# Side-chain swaps in a minibinder against a META domain-containing protein

The target is a META domain-containing protein from *Tateyamaria*.

Target sequence, possibly a single domain: MSAGATDPATQLQGTWTLTKVGDAPVPDGMTATMSVNAGQISFDLGCNTINAVPMFGPTFVRFRDVVSTKMGCPPDVAALEAQLMDALGRIDAMQVGVGDTLSFYDGLNAIQLGAQRAAP

Starting binder sequence: SEEEFKRKARELIEEILAGVDDPEKFEENAGQYYRRAHRLAREYGKHPLGAEVSKEIIDIVDAVLLSYEGSEEERRKAHEEARERLEKLLKRLQ

Modelled complex:
Amino acid sequence: MSAGATDPATQLQGTWTLTKVGDAPVPDGMTATMSVNAGQISFDLGCNTINAVPMFGPTFVRFRDVVSTKMGCPPDVAALEAQLMDALGRIDAMQVGVGDTLSFYDGLNAIQLGAQRAAP
Amino acid sequence: SEEEFKRKARELIEEILAGVDDPEKFEENAGQYYRRAHRLAREYGKHPLGAEVSKEIIDIVDAVLLSYEGSEEERRKAHEEARERLEKLLKRLQ
């Protein structure tokens, strides 16, 4: 888990703007959000709603029960959503950093989701 | 190599088996189990069993951790099933 004493579930609460999905930054002009409320996470990349349930432990974070609506999407959004679904299956760690930045890591310690807390 | 894949996979499986009955130690080690399983898929994905073994290990670790939310009977059953699944993987890696 991240360094520091704060409970990860509490640290994640609220709304985050995604800045990186998989190996690439979220393109300019595309709004991608992650909303965390009471143990459920919703992702909205502009087309489908993708939901997941985080599972927290002392040495890991995992996403379980990942489901998505099945709307037809513009190709660039569809590609980003596919990258998100793949990343969610590989993520096993997280860290909240300076300036309310958020990073989720895969098993090779690569950032697979990057985010910045959204302004109220 | 195939021999390196089998060695690393068996080492991981045996470590998980050794810890499956100790919830506190299992939770302490789950992160490294996940990371090593993911590495098997990334490094040995061309092996016929590489991705399959990795996915099964990850699913087993998830199931054991999830069982801690259940009753003592459900937890014992999940641990027995995890042992059986892990032992089956070991036989496939002979």

Every structure described here, and every gain, loss or neutral effect, is computed rather than measured.

## p.His38Gln

The swap p.His38Gln improves predicted affinity for the target. In binder helix 2, His38 rests against target Arg90 and Gly107 and hydrogen-bonds to the Arg90 backbone. Glutamine gives up the packing against Arg90 but keeps that bond, and adds others to target Asp92 and the Gly107 backbone. A flexible amide, able to donate and accept hydrogen bonds, probably matches this polar patch better than a rigid ring. The mutant becomes the incumbent, the design on which further swaps are made.

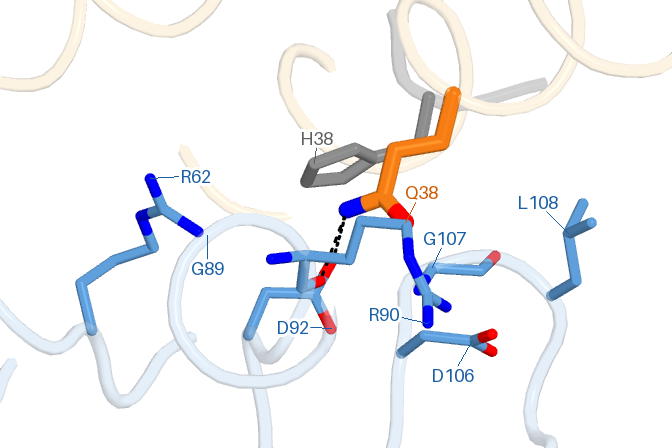
The p.His38Gln swap, with the old side chain in gray, the new one in orange, and target residues including Arg90, Asp92 and Gly107 in blue. Throughout, dashed lines are the polar contacts of just the one model drawn; the text follows the consensus of the predictions, so the two can differ.

## p.Ala30Leu + p.Gly31Val + p.Asp62Glu

Together these swaps make predicted binding far weaker. In the incumbent's helix 2, Ala30 lies against target Phe60 and the Gly31 backbone hydrogen-bonds to target Thr59, while Asp62 in helix 3 forms a salt bridge with target Arg62. The mutant cannot be placed reliably on the target. Larger side chains may crowd a close fit, but this mutant does not isolate a cause, and the incumbent stays.

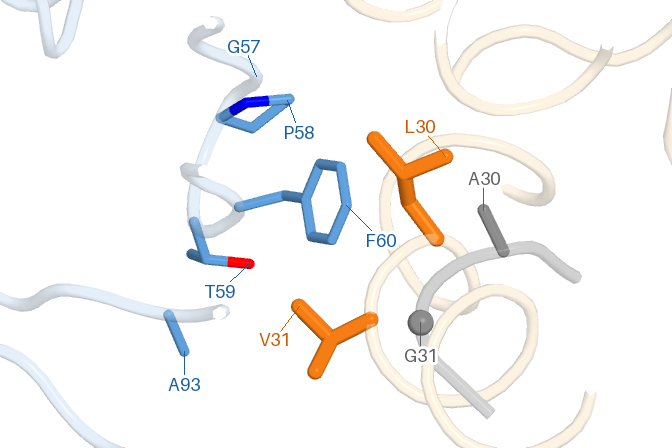
The p.Gly31Val and p.Ala30Leu swaps beside target Pro58, Thr59 and Phe60.

## p.Glu27Phe + p.Leu65Val + p.Leu66Ala

In the modelled complex, this combination is an affinity-enhancing change. Glu27 in binder helix 2 touches target Pro58 and makes a backbone hydrogen bond to target Thr59, whereas Phe27 lies across target Gly57, Pro58 and Phe60. In binder helix 3, Val65 retains leucine's contacts with target Met55 and Phe60. Ala66 only grazes target Met55 and Arg64, where Leu66 sat against the arginine.

Elsewhere, binder Arg35 gains a salt bridge to target Asp92 and a hydrogen bond to the target Thr59 backbone. Binder Asp62 now meets target Met55, and binder Gly31 loses its bond to Thr59. The helices may settle more favorably, although no single swap can be credited. All three are carried forward.

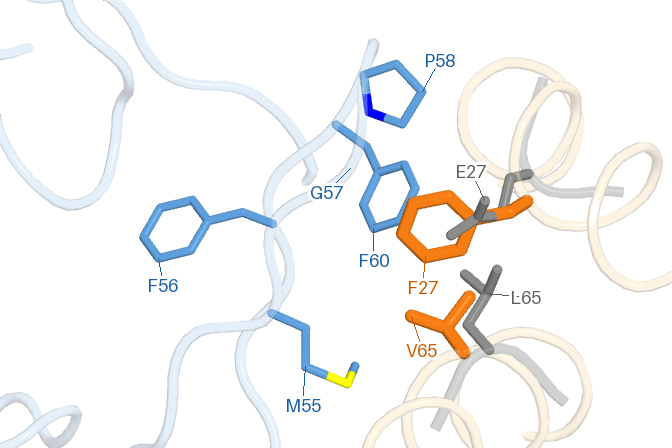
The p.Glu27Phe and p.Leu65Val swaps with target Met55, Gly57, Pro58 and Phe60.

## p.Lys91Glu

What p.Lys91Glu produces is essentially unaltered predicted binding. The position lies in binder helix 4, where neither side chain keeps contact with the target, which probably explains why reversing the charge matters so little. The incumbent is retained.

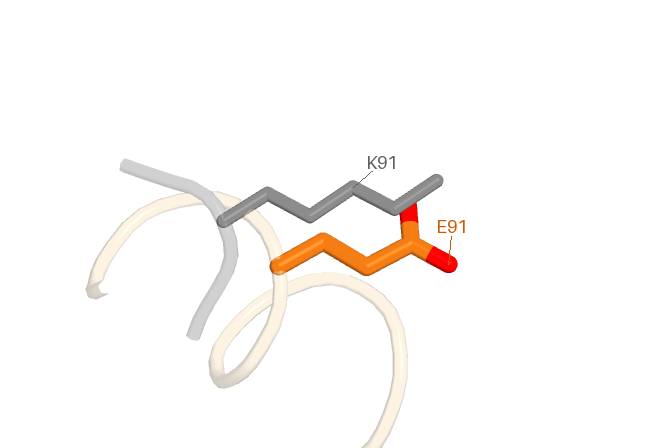
The p.Lys91Glu swap, with no target residue near enough to draw.

## p.Gln38Tyr

Judged against the incumbent, this mutant's predicted hold on the target is looser. Tyrosine touches target Arg90, Asp92 and Gly107, and hydrogen-bonds to target Arg62 and the Gly89 and Arg90 backbones. However, glutamine's bonds to Asp92 and Gly107 disappear, as does the salt bridge from binder Arg35 to Asp92. The bulky ring seems to disturb a polar network worth more than its own new contacts. Gln38 stays.

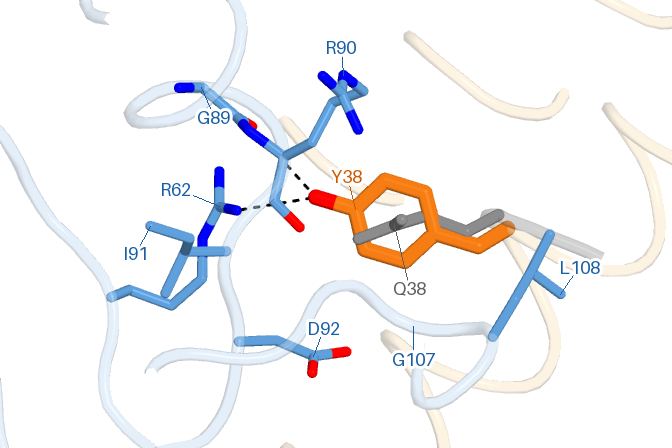
The p.Gln38Tyr swap among target Arg62, Gly89, Arg90, Asp92 and Gly107.

## p.Tyr34Phe + p.Gln38Tyr + p.Ala66Thr

This combination greatly weakens predicted affinity. Tyr34 in binder helix 2 ordinarily nestles against target Phe60, Arg62 and Asp92, but the mutant has no dependable bound arrangement to compare. Tyr38 is already unfavorable alone, and removing the Tyr34 hydroxyl or enlarging the binder's peripheral Ala66 may add to the cost. None of the swaps is kept.

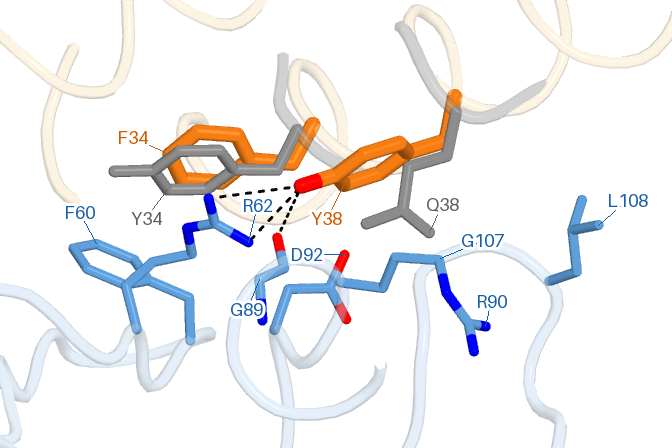
The p.Gln38Tyr and p.Tyr34Phe swaps near target Phe60, Arg62, Arg90 and Asp92.

## p.Asp62Glu

On its own, p.Asp62Glu makes computed binding much weaker. Glutamate, like aspartate, touches target Met55 and pairs with target Arg62, so its own contacts do not explain the loss. Across the interface, binder Tyr34 loses contact with target Asp92, and binder Arg35 trades its bond to the target Thr59 backbone for bonds to target Asn109 and the Asp106 backbone, while pressing against Asp92. The extra methylene may preserve the salt bridge only by shifting the surrounding fit. Asp62 is retained.

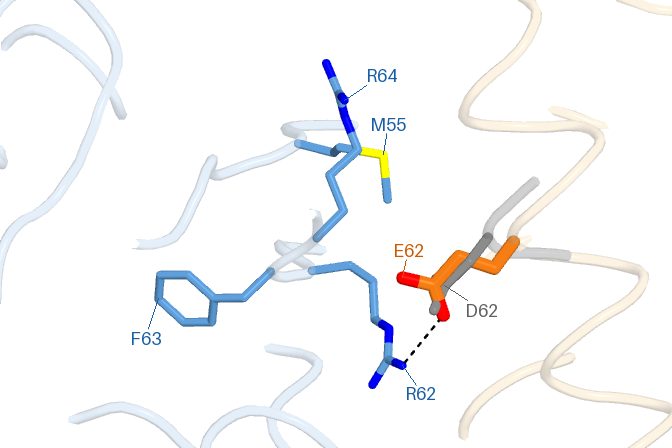
The p.Asp62Glu swap beside target Met55, Arg62 and Arg64.

## p.Tyr33Trp + p.Ala51Pro + p.Lys91Glu

For the bound complex, these swaps are predicted to be affinity-enhancing. They sit in binder helices 2, 3 and 4 respectively, and none contacts the target persistently before or after. Binder Phe27 loses its contact with target Gly57, which hardly explains a gain. Since p.Lys91Glu is about neutral alone, an indirect effect of Trp33 or Pro51 on the binder's shape is plausible but unproven. The mutant, with all three swaps, becomes the incumbent.

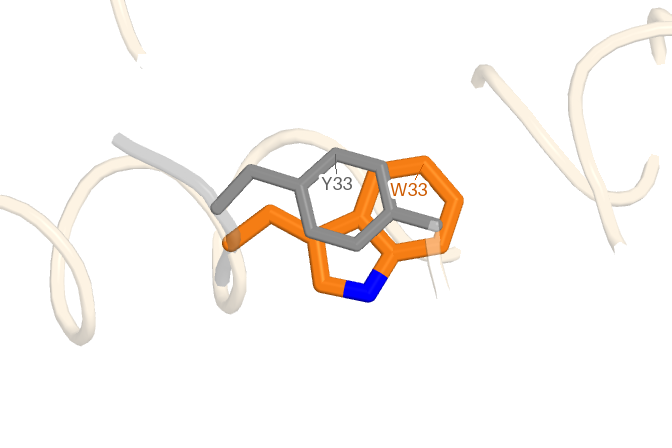
The p.Tyr33Trp swap, with no target residue close enough to show.

## p.Arg42Glu

The p.Arg42Glu swap produces little change in predicted binding. At this position in binder helix 2, both residues lean on target Leu108. The contact probably uses the aliphatic portion of either side chain, leaving the charge unimportant. The incumbent keeps Arg42.

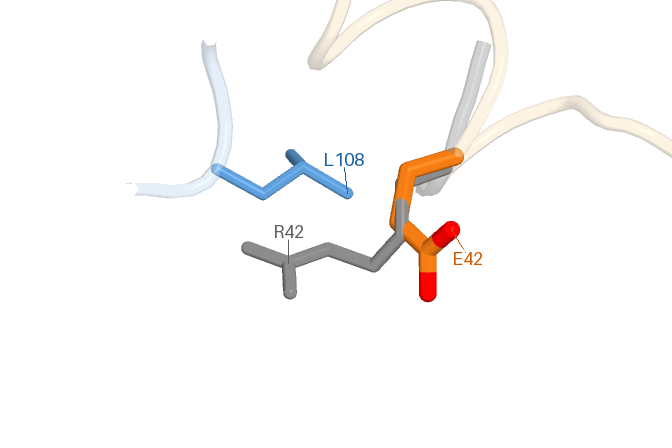
The p.Arg42Glu swap next to target Leu108.

## p.Glu69Arg

Compared with the incumbent, p.Glu69Arg has a looser modelled hold on the target. Glu69 in binder helix 3 forms a salt bridge with target Arg64, whereas arginine merely brushes target Val53 and Met55. Loss of the complementary charge is the likely cause, and Glu69 stays.

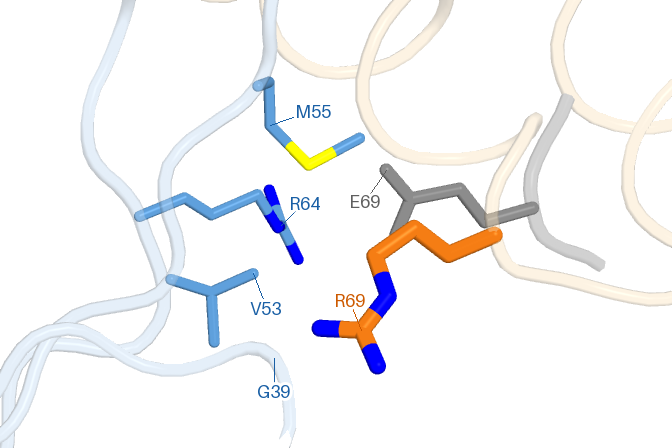
The p.Glu69Arg swap with target Val53, Met55 and Arg64.

## p.Arg35Gln + p.Gln38Glu + p.Arg42Thr

These helix 2 swaps sharply weaken predicted affinity. Binder Gln35 still touches target Gly107, but lacks arginine's salt bridge to target Asp92 and its bond to the Thr59 backbone. Binder Glu38 also stays against Gly107, yet loses glutamine's hydrogen bonds and brings a negative charge near target Asp106. Binder Thr42 preserves the contact with target Leu108. A poorer match to this acidic patch probably underlies the loss, although the swaps are not separated. The incumbent stands.

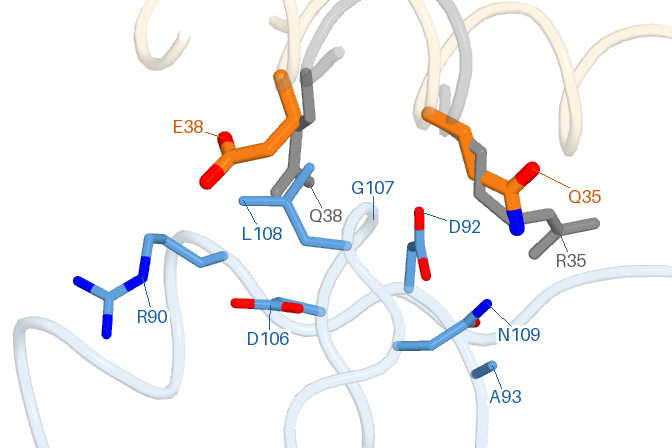
The p.Gln38Glu and p.Arg35Gln swaps near target Asp92, Asp106 and Gly107.

## p.Tyr34His + p.Arg42Lys + p.Glu69Lys

This set makes expected binding far weaker and yields no trustworthy model of the complex. Histidine offers a smaller, more polar ring to target Phe60, Arg62 and Asp92, and binder Lys69 cannot replace the salt bridge to target Arg64. Either could matter more than the conservative swap beside target Leu108, but that remains an inference. The mutant is set aside.

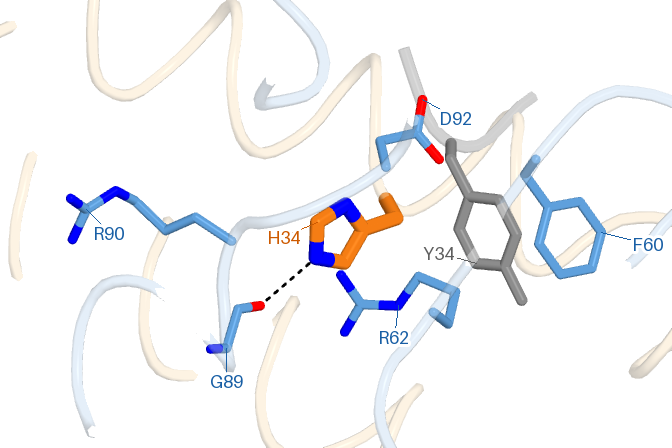
The p.Tyr34His swap with target Phe60, Arg62 and Asp92.

## p.Ala30Tyr

For the binder against this target, p.Ala30Tyr is computed to be a strongly affinity-reducing change. Alanine's methyl group fits against target Phe60, and with tyrosine no convincing placement emerges. There is probably too little room for a large side chain, consistent with the earlier mutant containing Leu30. Ala30 is kept.

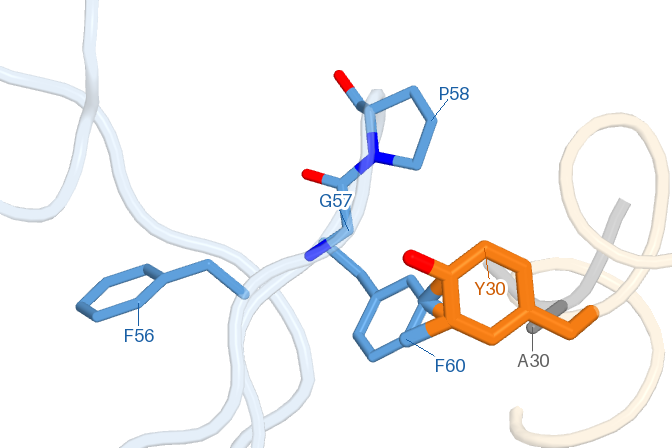
The p.Ala30Tyr swap beside target Phe56, Gly57, Pro58 and Phe60.

## p.Phe27Gln

What p.Phe27Gln yields is much the same predicted binding. Glutamine keeps the contact with target Pro58 but loses that with target Phe60, while binder Arg35 gains packing against target Asp92 and a hydrogen bond to target Asn109. These changes may offset each other, and the aromatic ring appears dispensable. The incumbent nevertheless retains Phe27.

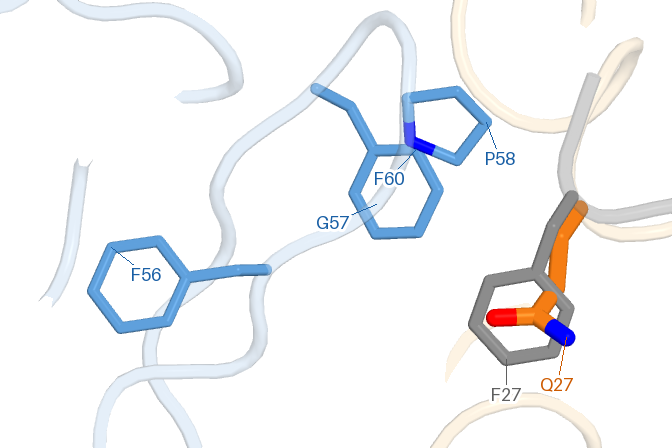
The p.Phe27Gln swap near target Pro58 and Phe60.

## p.Tyr34Asp

Relative to the incumbent, this mutant's predicted hold is far looser, and its position on the target is unresolved. Aspartate removes the broad ring that spans target Phe60, Arg62 and Asp92, and could place a like charge beside Asp92. Both effects may contribute, though the earlier Phe34 and His34 combinations leave open whether a ring alone suffices. Tyr34 stays.

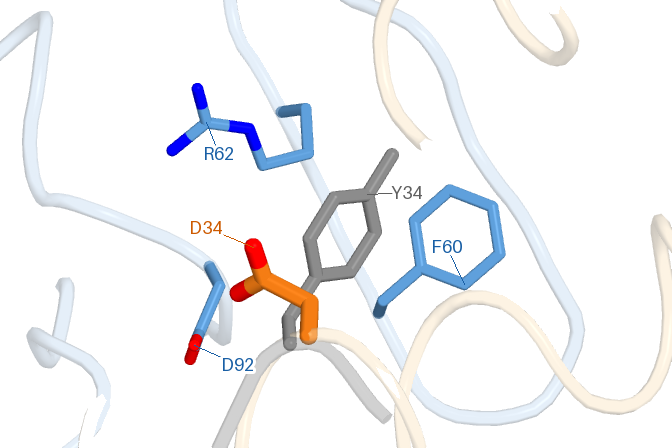
The p.Tyr34Asp swap laid onto the incumbent's pose, with target Phe60, Arg62 and Asp92.

## p.Arg39Gln + p.Arg42Gln + p.Ile58Met

The combination greatly lowers predicted affinity. In the incumbent, Arg42 rests on target Leu108 and its helix 2 neighbor Arg39 only skims it, while Ile58 in helix 3 has marginal contact with target Arg62. The mutant gives no reliable complex, and these modest contacts do not account for so large a loss. The swaps are dropped.

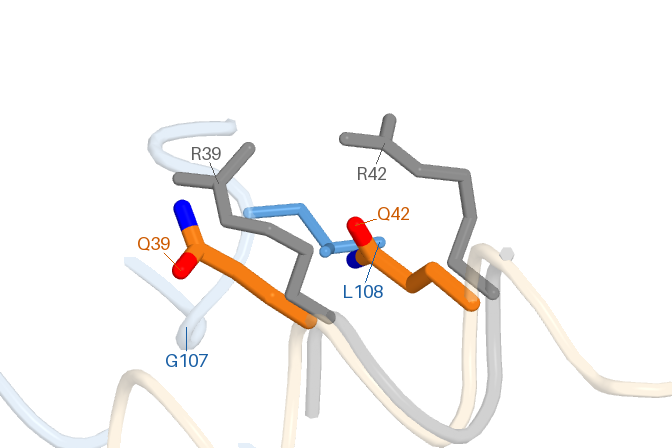
The p.Arg42Gln and p.Arg39Gln swaps laid onto the incumbent's pose, beside target Gly107 and Leu108.

## p.Arg39His + p.Asp62Asn + p.Glu69Gln

These swaps make modelled binding much weaker, leaving the bound arrangement uncertain. Neutral amides replace the binder carboxylates that pair with target Arg62 and Arg64, while histidine replaces an arginine at the fringe of target Leu108. Losing the salt bridges is a plausible cause, though the individual effects are unknown. The incumbent is unchanged.

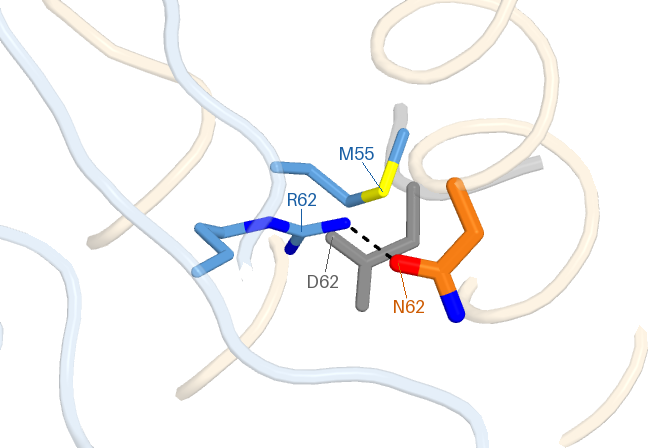
The p.Asp62Asn swap with target Met55 and Arg62.

## The resulting design and what the predictions favor

The best design overall carries p.Glu27Phe + p.Tyr33Trp + p.His38Gln + p.Ala51Pro + p.Leu65Val + p.Leu66Ala + p.Lys91Glu. It is predicted to bind far better than the starting binder, with a confidently modelled interface.

Final binder sequence: SEEEFKRKARELIEEILAGVDDPEKFFENAGQWYRRAQRLAREYGKHPLGPEVSKEIIDIVDAVVASYEGSEEERRKAHEEARERLEKLLERLQ

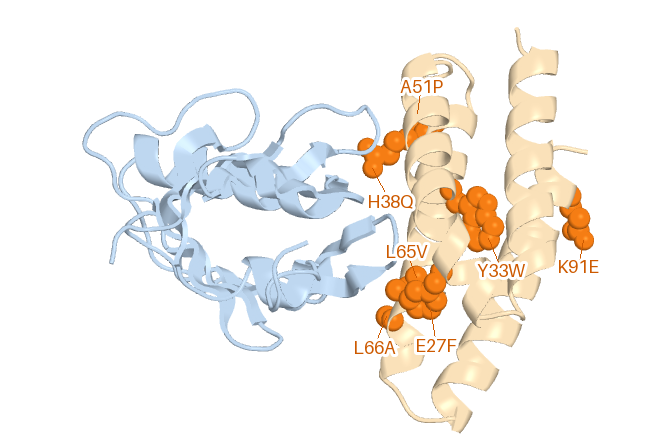
The whole final complex, with the target in pale blue, the binder in pale orange and side chains that differ from the start as orange spheres.

On binder helix 2, the predictions favor a small residue at position 30 against target Phe60, and tyrosine at 34 across target Phe60, Arg62 and Asp92. Arginine at 35 and a neutral, hydrogen-bonding glutamine at 38 suit target Asp92 and the nearby backbone. On helix 3, they favor acids facing the target's arginines: the short aspartate at 62 for Arg62, and glutamate at 69 for Arg64. Between these, binder Val65 supplies hydrophobic contact with target Met55 and Phe60.

Binder positions 27, 42 and 91 appear more permissive. The predictions argue against bulk at 30, replacing tyrosine at 34, a ring or probably an acid at 38, lengthening the acid at 62, and a positive charge at 69.